Changes to a nanobody modelled against a Verrucomicrobiota peptidase C-terminal domain

The target was the peptidase C-terminal archaeal/bacterial domain-containing protein of a Verrucomicrobiota bacterium, possibly just one domain of it.

Target sequence: MREDYWGGDLGSGEKKAVRQQLFKGNEYWFWLGTEVDKAKVSVHVYDSDGKLAEEPDSWEKGHFAAAHVIPKATGSYFIIVSVEQSPEERTHWALVYGFR

Starting nanobody, numbered sequentially rather than by an antibody scheme: QVQLVESGGGLVQAGDSLRLACAASGITYDILAMGWFRQAPGKEREYIARIFDPVDITYYADSVKGRYTISRDNAKNTAYLQMNSLKPEDTANYYCAARKLRGSSDSPRDYAYWGQGTQVTVSS

All structures and effects reported here were computed, not measured.

The first variant changed the binder's D to G at position 53, in CDR2, and G to E at position 103, in CDR3. D53 had formed a salt bridge with target K15, while G103 only grazed target Y46 and L52. Predicted affinity was far lower, and the starting design remained the parent sequence. The nanobody could not be placed reliably. Losing a charge pair and crowding a glycine site were both plausible causes.

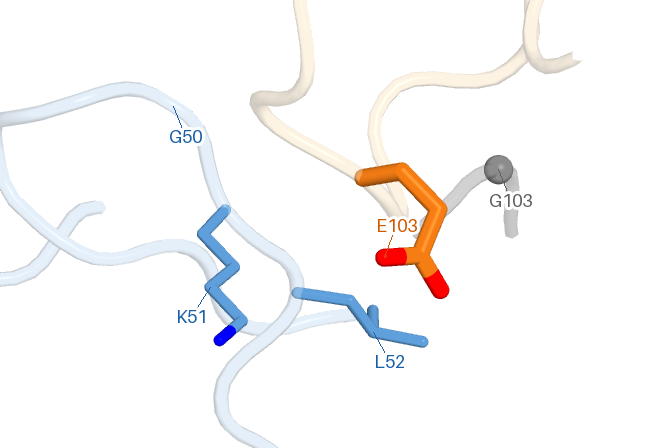
G to E at position 103, overlaid on the parent pose near target G50, K51 and L52, with the old side chain gray, the new one orange and target residues blue. Only one of the repeated predictions is pictured each time, with dashes for its possible hydrogen bonds; the discussion ignores those that don't recur across predictions.

Variant 2 combined I to L at position 57 in CDR2 with L to V at 101 and S to R at 104 in CDR3. These residues had touched target F78, H44 and L52 respectively, the last through a backbone-to-backbone hydrogen bond. The modelled interface improved greatly, and this became the parent sequence. The old contacts survived, L57 also reached target S48, the V101 backbone bonded to target Y46, and binder F52 settled against that tyrosine. A closer fit around Y46 may have helped, though no single change could be credited.

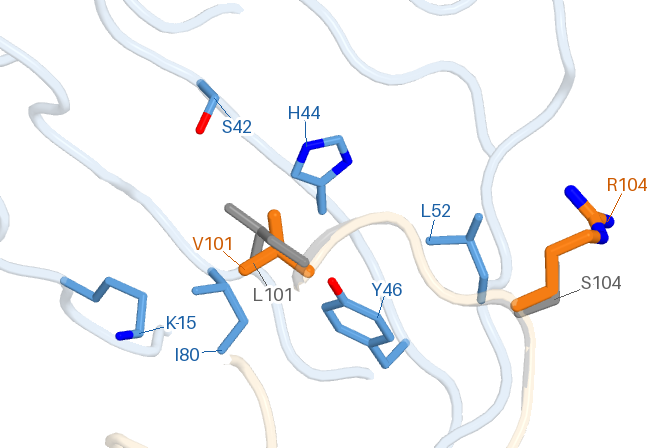
L to V at position 101 and S to R at 104, with target H44, Y46 and L52.

Next came L to P at position 32 in CDR1, R to S at 99 and D to S at 106, both in CDR3. L32 had rested on target Y46, R99 had hydrogen-bonded to the backbone of target G50, and D106 had brushed target D49. The calculation strongly disfavored the set, which was dropped. No dependable pose emerged. Proline may have distorted CDR1, and serine was probably too short to replace the arginine's bond.

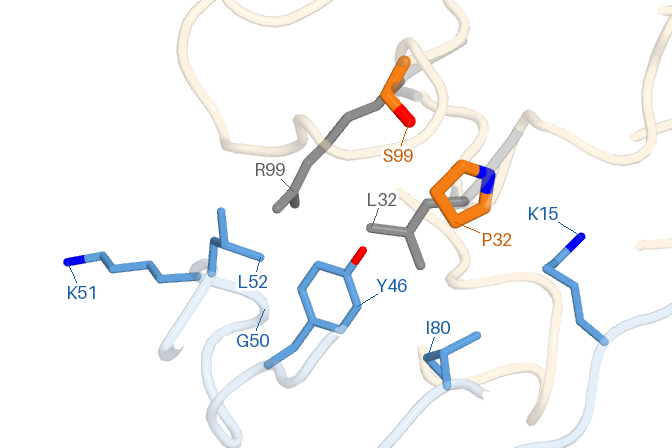
R to S at position 99 and L to P at 32, overlaid on the parent pose by target Y46 and G50.

Variant 4 made two CDR2 changes, R to Y at position 50 and D to Y at 53. R50 had donated a hydrogen bond to the backbone of target D49, and D53 had paired with target K15. It underperformed badly in silico and was discarded. Its placement was uncertain, perhaps because bulky neutral rings replaced two charged anchors.

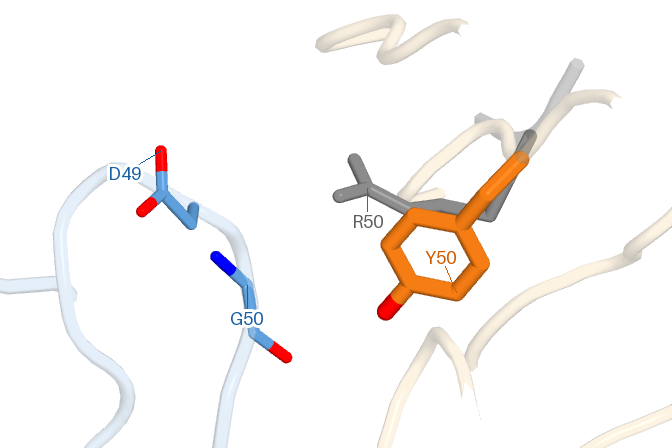
R to Y at position 50, beside target D49 and G50.

Variant 5 changed V to I at position 101 and G to S at 103. V101 had contacted target H44 and Y46, while G103 lay at the fringe of target Y46 and L52. The pair was predicted to boost binding and became the parent sequence. I101 spanned target K15 and H44, and the backbone bond to Y46 passed to binder R102. S103 remained peripheral, and binder P54 lost touch with target I80. The larger side chain at 101 may have covered the target's strands better.

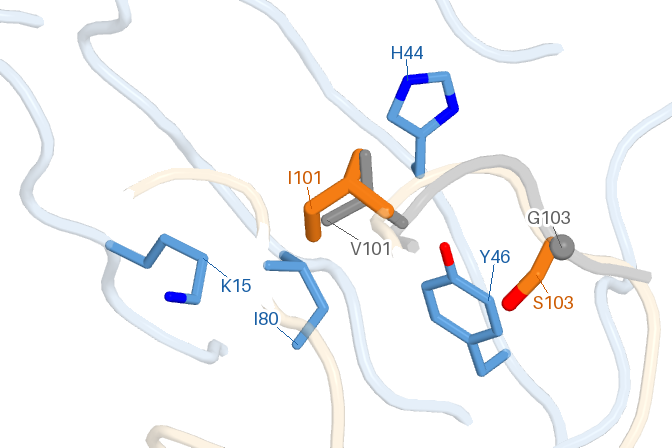
V to I at position 101 and G to S at 103, with target K15, H44 and Y46.

In variant 6, the changes were V to I at position 55 in CDR2, R to V at 102 in CDR3 and S to L at 103. V55 had lain against target A17 and F78, and S103 made little contact. R102 had hydrogen-bonded to target H44 and Y46 and formed salt bridges with E60 and E84. The modelled interface deteriorated sharply, so the parent sequence stayed. No trustworthy arrangement was found. The likeliest suspect was valine at 102, which could supply none of the arginine's side-chain bonds.

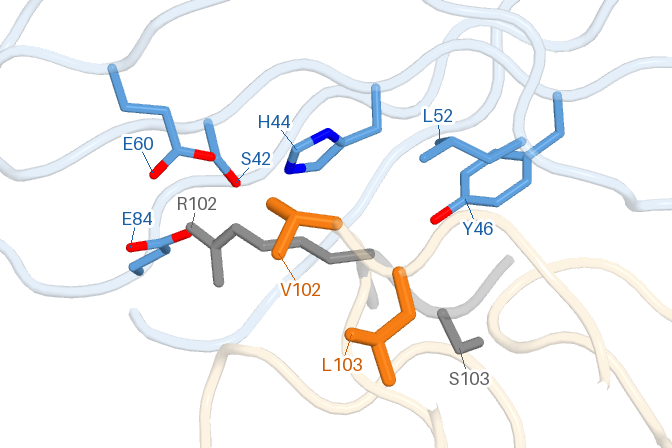
R to V at position 102 and S to L at 103, near target H44, Y46, E60 and E84.

Variant 7 paired F to N at position 52 in CDR2 with L to I at 57. F52 had covered target Y46 and G50, and L57 had met target S48 and F78. The calculation heavily disfavored it, and it was set aside. The pose became unreliable. Since the starting design had docked with isoleucine at 57, suspicion fell more on trading an aromatic ring for a small polar group.

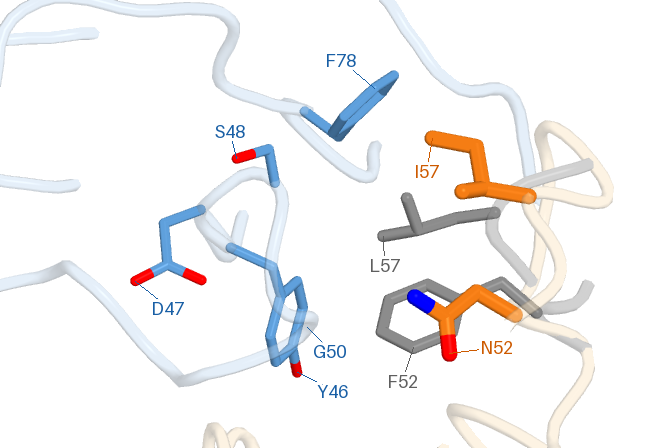
L to I at position 57 and F to N at 52, overlaid on the parent pose near target Y46, S48, G50 and F78.

Variant 8 introduced Y to L at position 29 in CDR1 and D to E at 53. Y29 had leaned on target G13, and D53 had both nestled against target K15 and paired with its charge. Predicted affinity was lower, and neither change was kept. L29 still met G13 and added a backbone bond to K15. E53 retained the salt bridge but not the close packing, hinting that side-chain length mattered as well as charge.

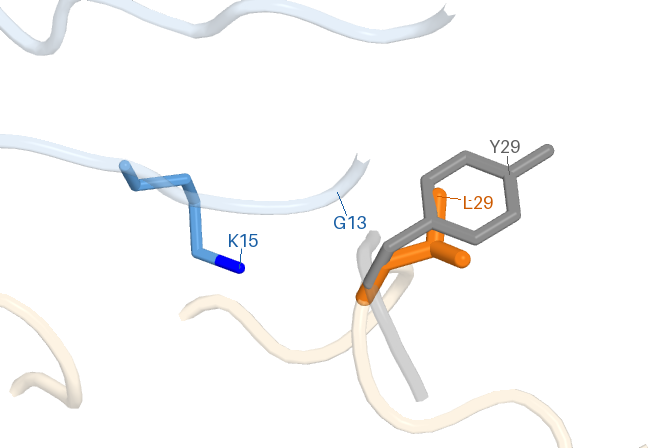
Y to L at position 29, with target G13 and K15.

The following variant changed I to S at position 31 in CDR1 and F to M at 52. The I31 backbone had bonded to target K15, and F52 had sat against target Y46 and G50. This was predicted to diminish binding greatly and was not carried forward. Both new residues kept those contacts, and others appeared at target G13 and I80, so the contacts did not explain the loss.

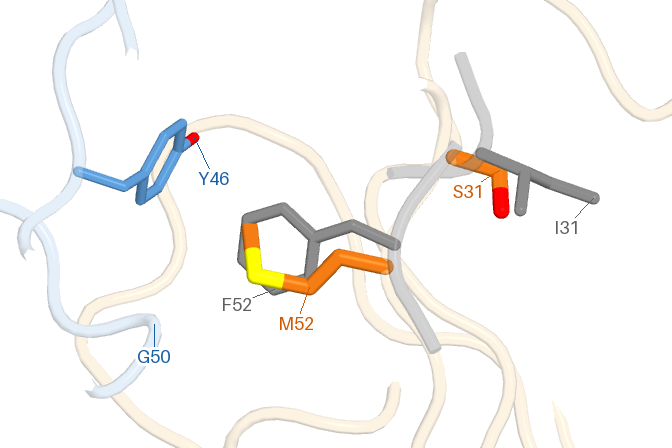
F to M at position 52 and I to S at 31, with target Y46 and G50.

Variant 10 carried D to G at position 53 and S to N at 103, altering the partner of target K15 and a residue skimming target Y46 and L52. It underperformed by a wide margin in silico, leaving the parent sequence in place. The nanobody shifted, and G53 made no lasting contact. The N103 backbone bonded to target L52, but binder I31, L32 and P54 lost their contacts with target K15, Y46 and K16 respectively. The aspartate may have been holding CDR1 and CDR2 in register.

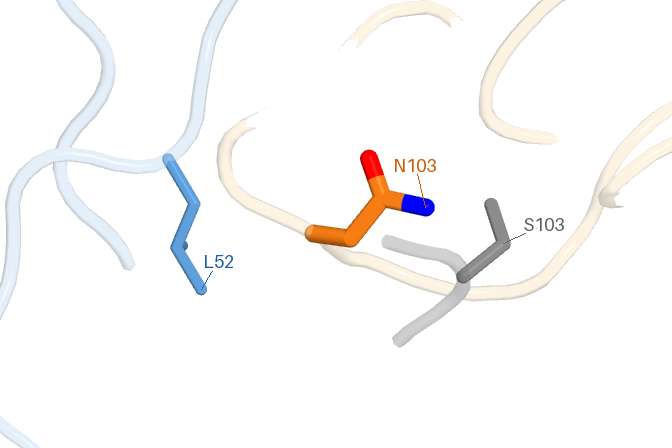
S to N at position 103 by target L52, with the parent overlaid on the variant's pose.

Variant 11 changed R to W at position 104 and S to L at 105 in CDR3. R104 had bonded backbone to backbone with target L52, and S105 had lightly touched target G50 and K51. Predicted affinity was much lower, and the pair was rejected. W104 kept the bond and lay against L52, and L105 met K51, but binder R102 lost its salt bridge to target E84. The added hydrophobic bulk may have nudged CDR3 out of position.

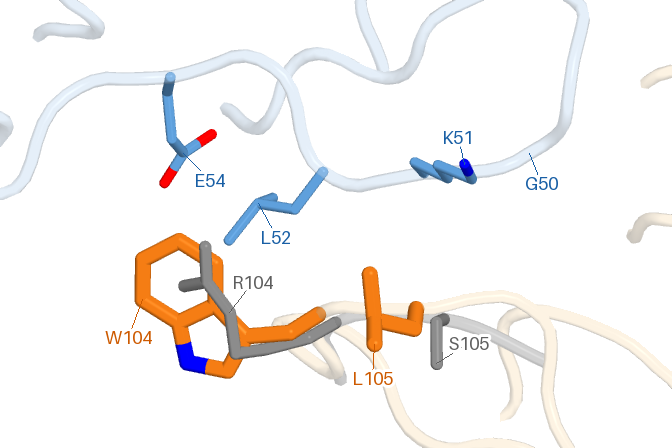
R to W at position 104 and S to L at 105, with target G50, K51, L52 and E54.

Then came R to N at position 50 and R to F at 104, where the arginines had bonded to the backbones of target D49 and L52. The calculation strongly disfavored this variant, and both arginines stayed. Its docking was too uncertain to interpret. Asparagine may have fallen short of D49, and removing two positive charges may have suited this acidic face poorly.

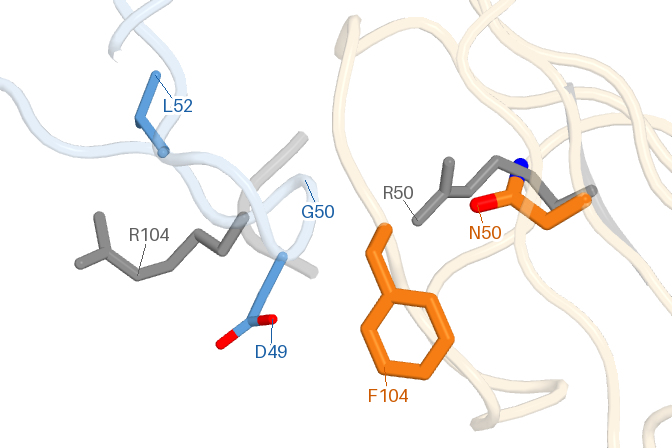
R to F at position 104 and R to N at 50, overlaid on the parent pose near target D49, G50 and L52.

Variant 13 combined L to A at position 57 with S to D at 103. L57 had touched target S48 and F78, while S103 sat loosely by target Y46 and L52. The modelled interface deteriorated markedly, and the changes were abandoned. A57 reached only F78, D103 stayed peripheral, and binder F52 came away from Y46. The backbone bond to Y46 moved from binder R102 to I101. Alanine may have left the CDR2 hydrophobic patch underfilled.

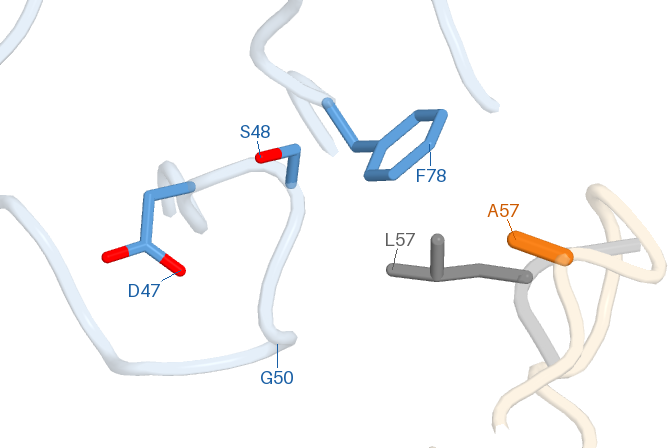
L to A at position 57, with target S48, G50 and F78.

Variant 14 changed R to L at position 50, D to A at 53 and R to Y at 99. The original residues had bonded to target D49, K15 and G50 respectively. The set was predicted to diminish binding severely and was not retained. No credible complex formed, consistent with losing three polar anchors at once.

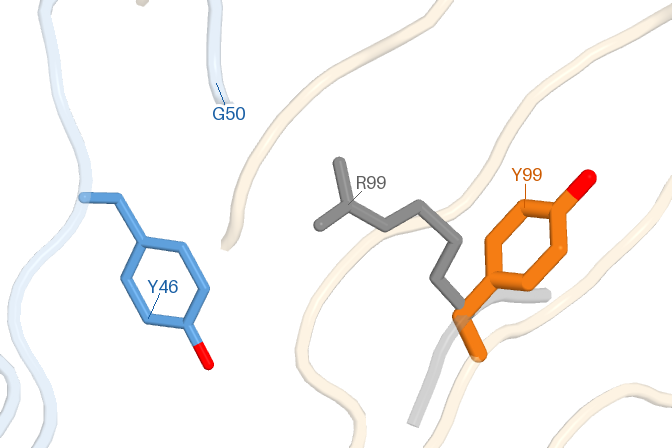
R to Y at position 99, overlaid on the parent pose beside target Y46 and G50.

Variant 15 brought L to I at position 32 and I to R at 101. L32 had contacted target Y46, and I101 had lain across target K15 and H44. It outperformed the parent sequence in silico and replaced it. I32 touched both Y46 and target I80, and binder P54 regained I80. R101 stayed against H44, hydrogen-bonded to target S42, and took over the E84 salt bridge and the backbone bond to Y46 from binder R102. Arginine probably suited the site because its stem could pack while its tip reached polar partners, although I32 may have shared the credit.

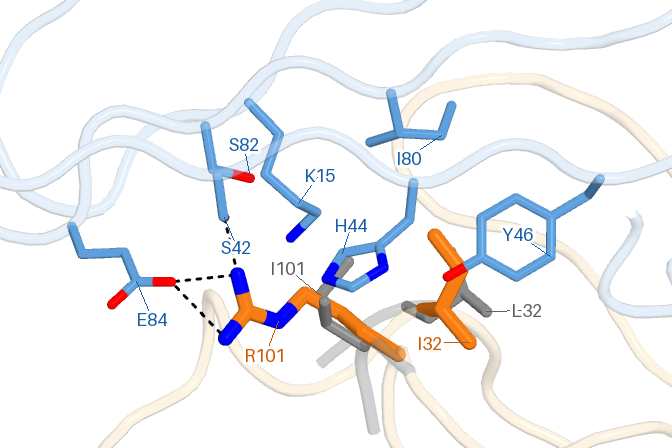
I to R at position 101 and L to I at 32, with target S42, H44, Y46, I80 and E84.

Variant 16 changed Y to L at position 29 and R to K at 99. Y29 had rested against target G13 and E84, and R99 had bonded to the backbone of target G50. Predicted affinity was lower, so the parent sequence stood. Those contacts persisted, L29 also touched target K15, and new hydrogen bonds formed to target K15 and E54. The contacts offered no clear cause, though leucine at 29 had now appeared in two disfavored variants.

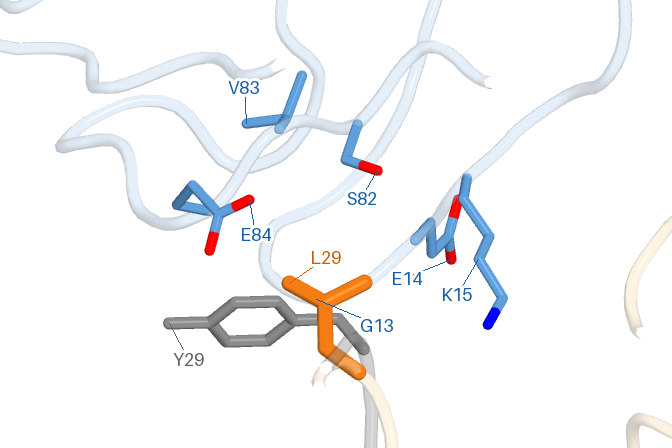
Y to L at position 29, with target G13, K15 and E84.

The best design was variant 15, with a confidently modelled interface and far higher predicted affinity than the start. It carried I32, L57, R101, S103 and R104 as its changes.

Final sequence: QVQLVESGGGLVQAGDSLRLACAASGITYDIIAMGWFRQAPGKEREYIARIFDPVDLTYYADSVKGRYTISRDNAKNTAYLQMNSLKPEDTANYYCAARKRRSRSDSPRDYAYWGQGTQVTVSS

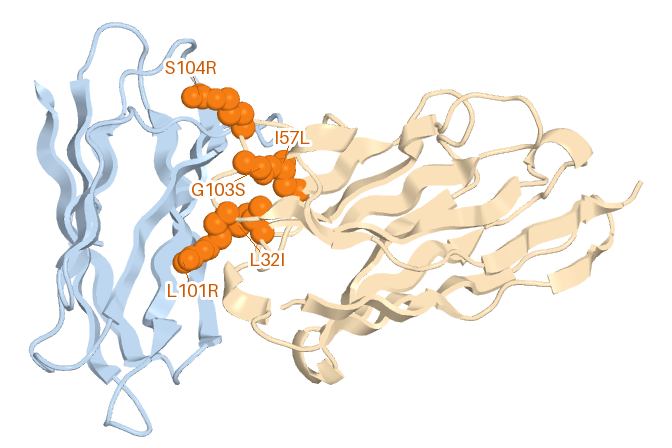
The final complex, with the target pale blue, the binder pale orange and side chains that differ from the start as orange spheres.

The predictions favored a hydrophobic center ringed by charged anchors, although changes were always made in groups and individual roles remained inferences. At the center, binder I32 and F52 covered target Y46, while P54, V55 and L57 lay over target A17, I80 and F78. Around it, the favored design had aspartate at 53 for target K15, arginines at 50 and 99 for the backbone of target D49 and G50, and arginines at 101 and 102 for target H44, E84 and E60. Tyrosine at 29 met target G13, and the backbones at 31 and 104 bonded to target K15 and L52. The calculations disfavored variants that replaced D53, R50, R99 or R102, gave up the rings at 29 or 52, or put proline at 32, alanine at 57, anything larger than serine at 103, or an aromatic residue at 104.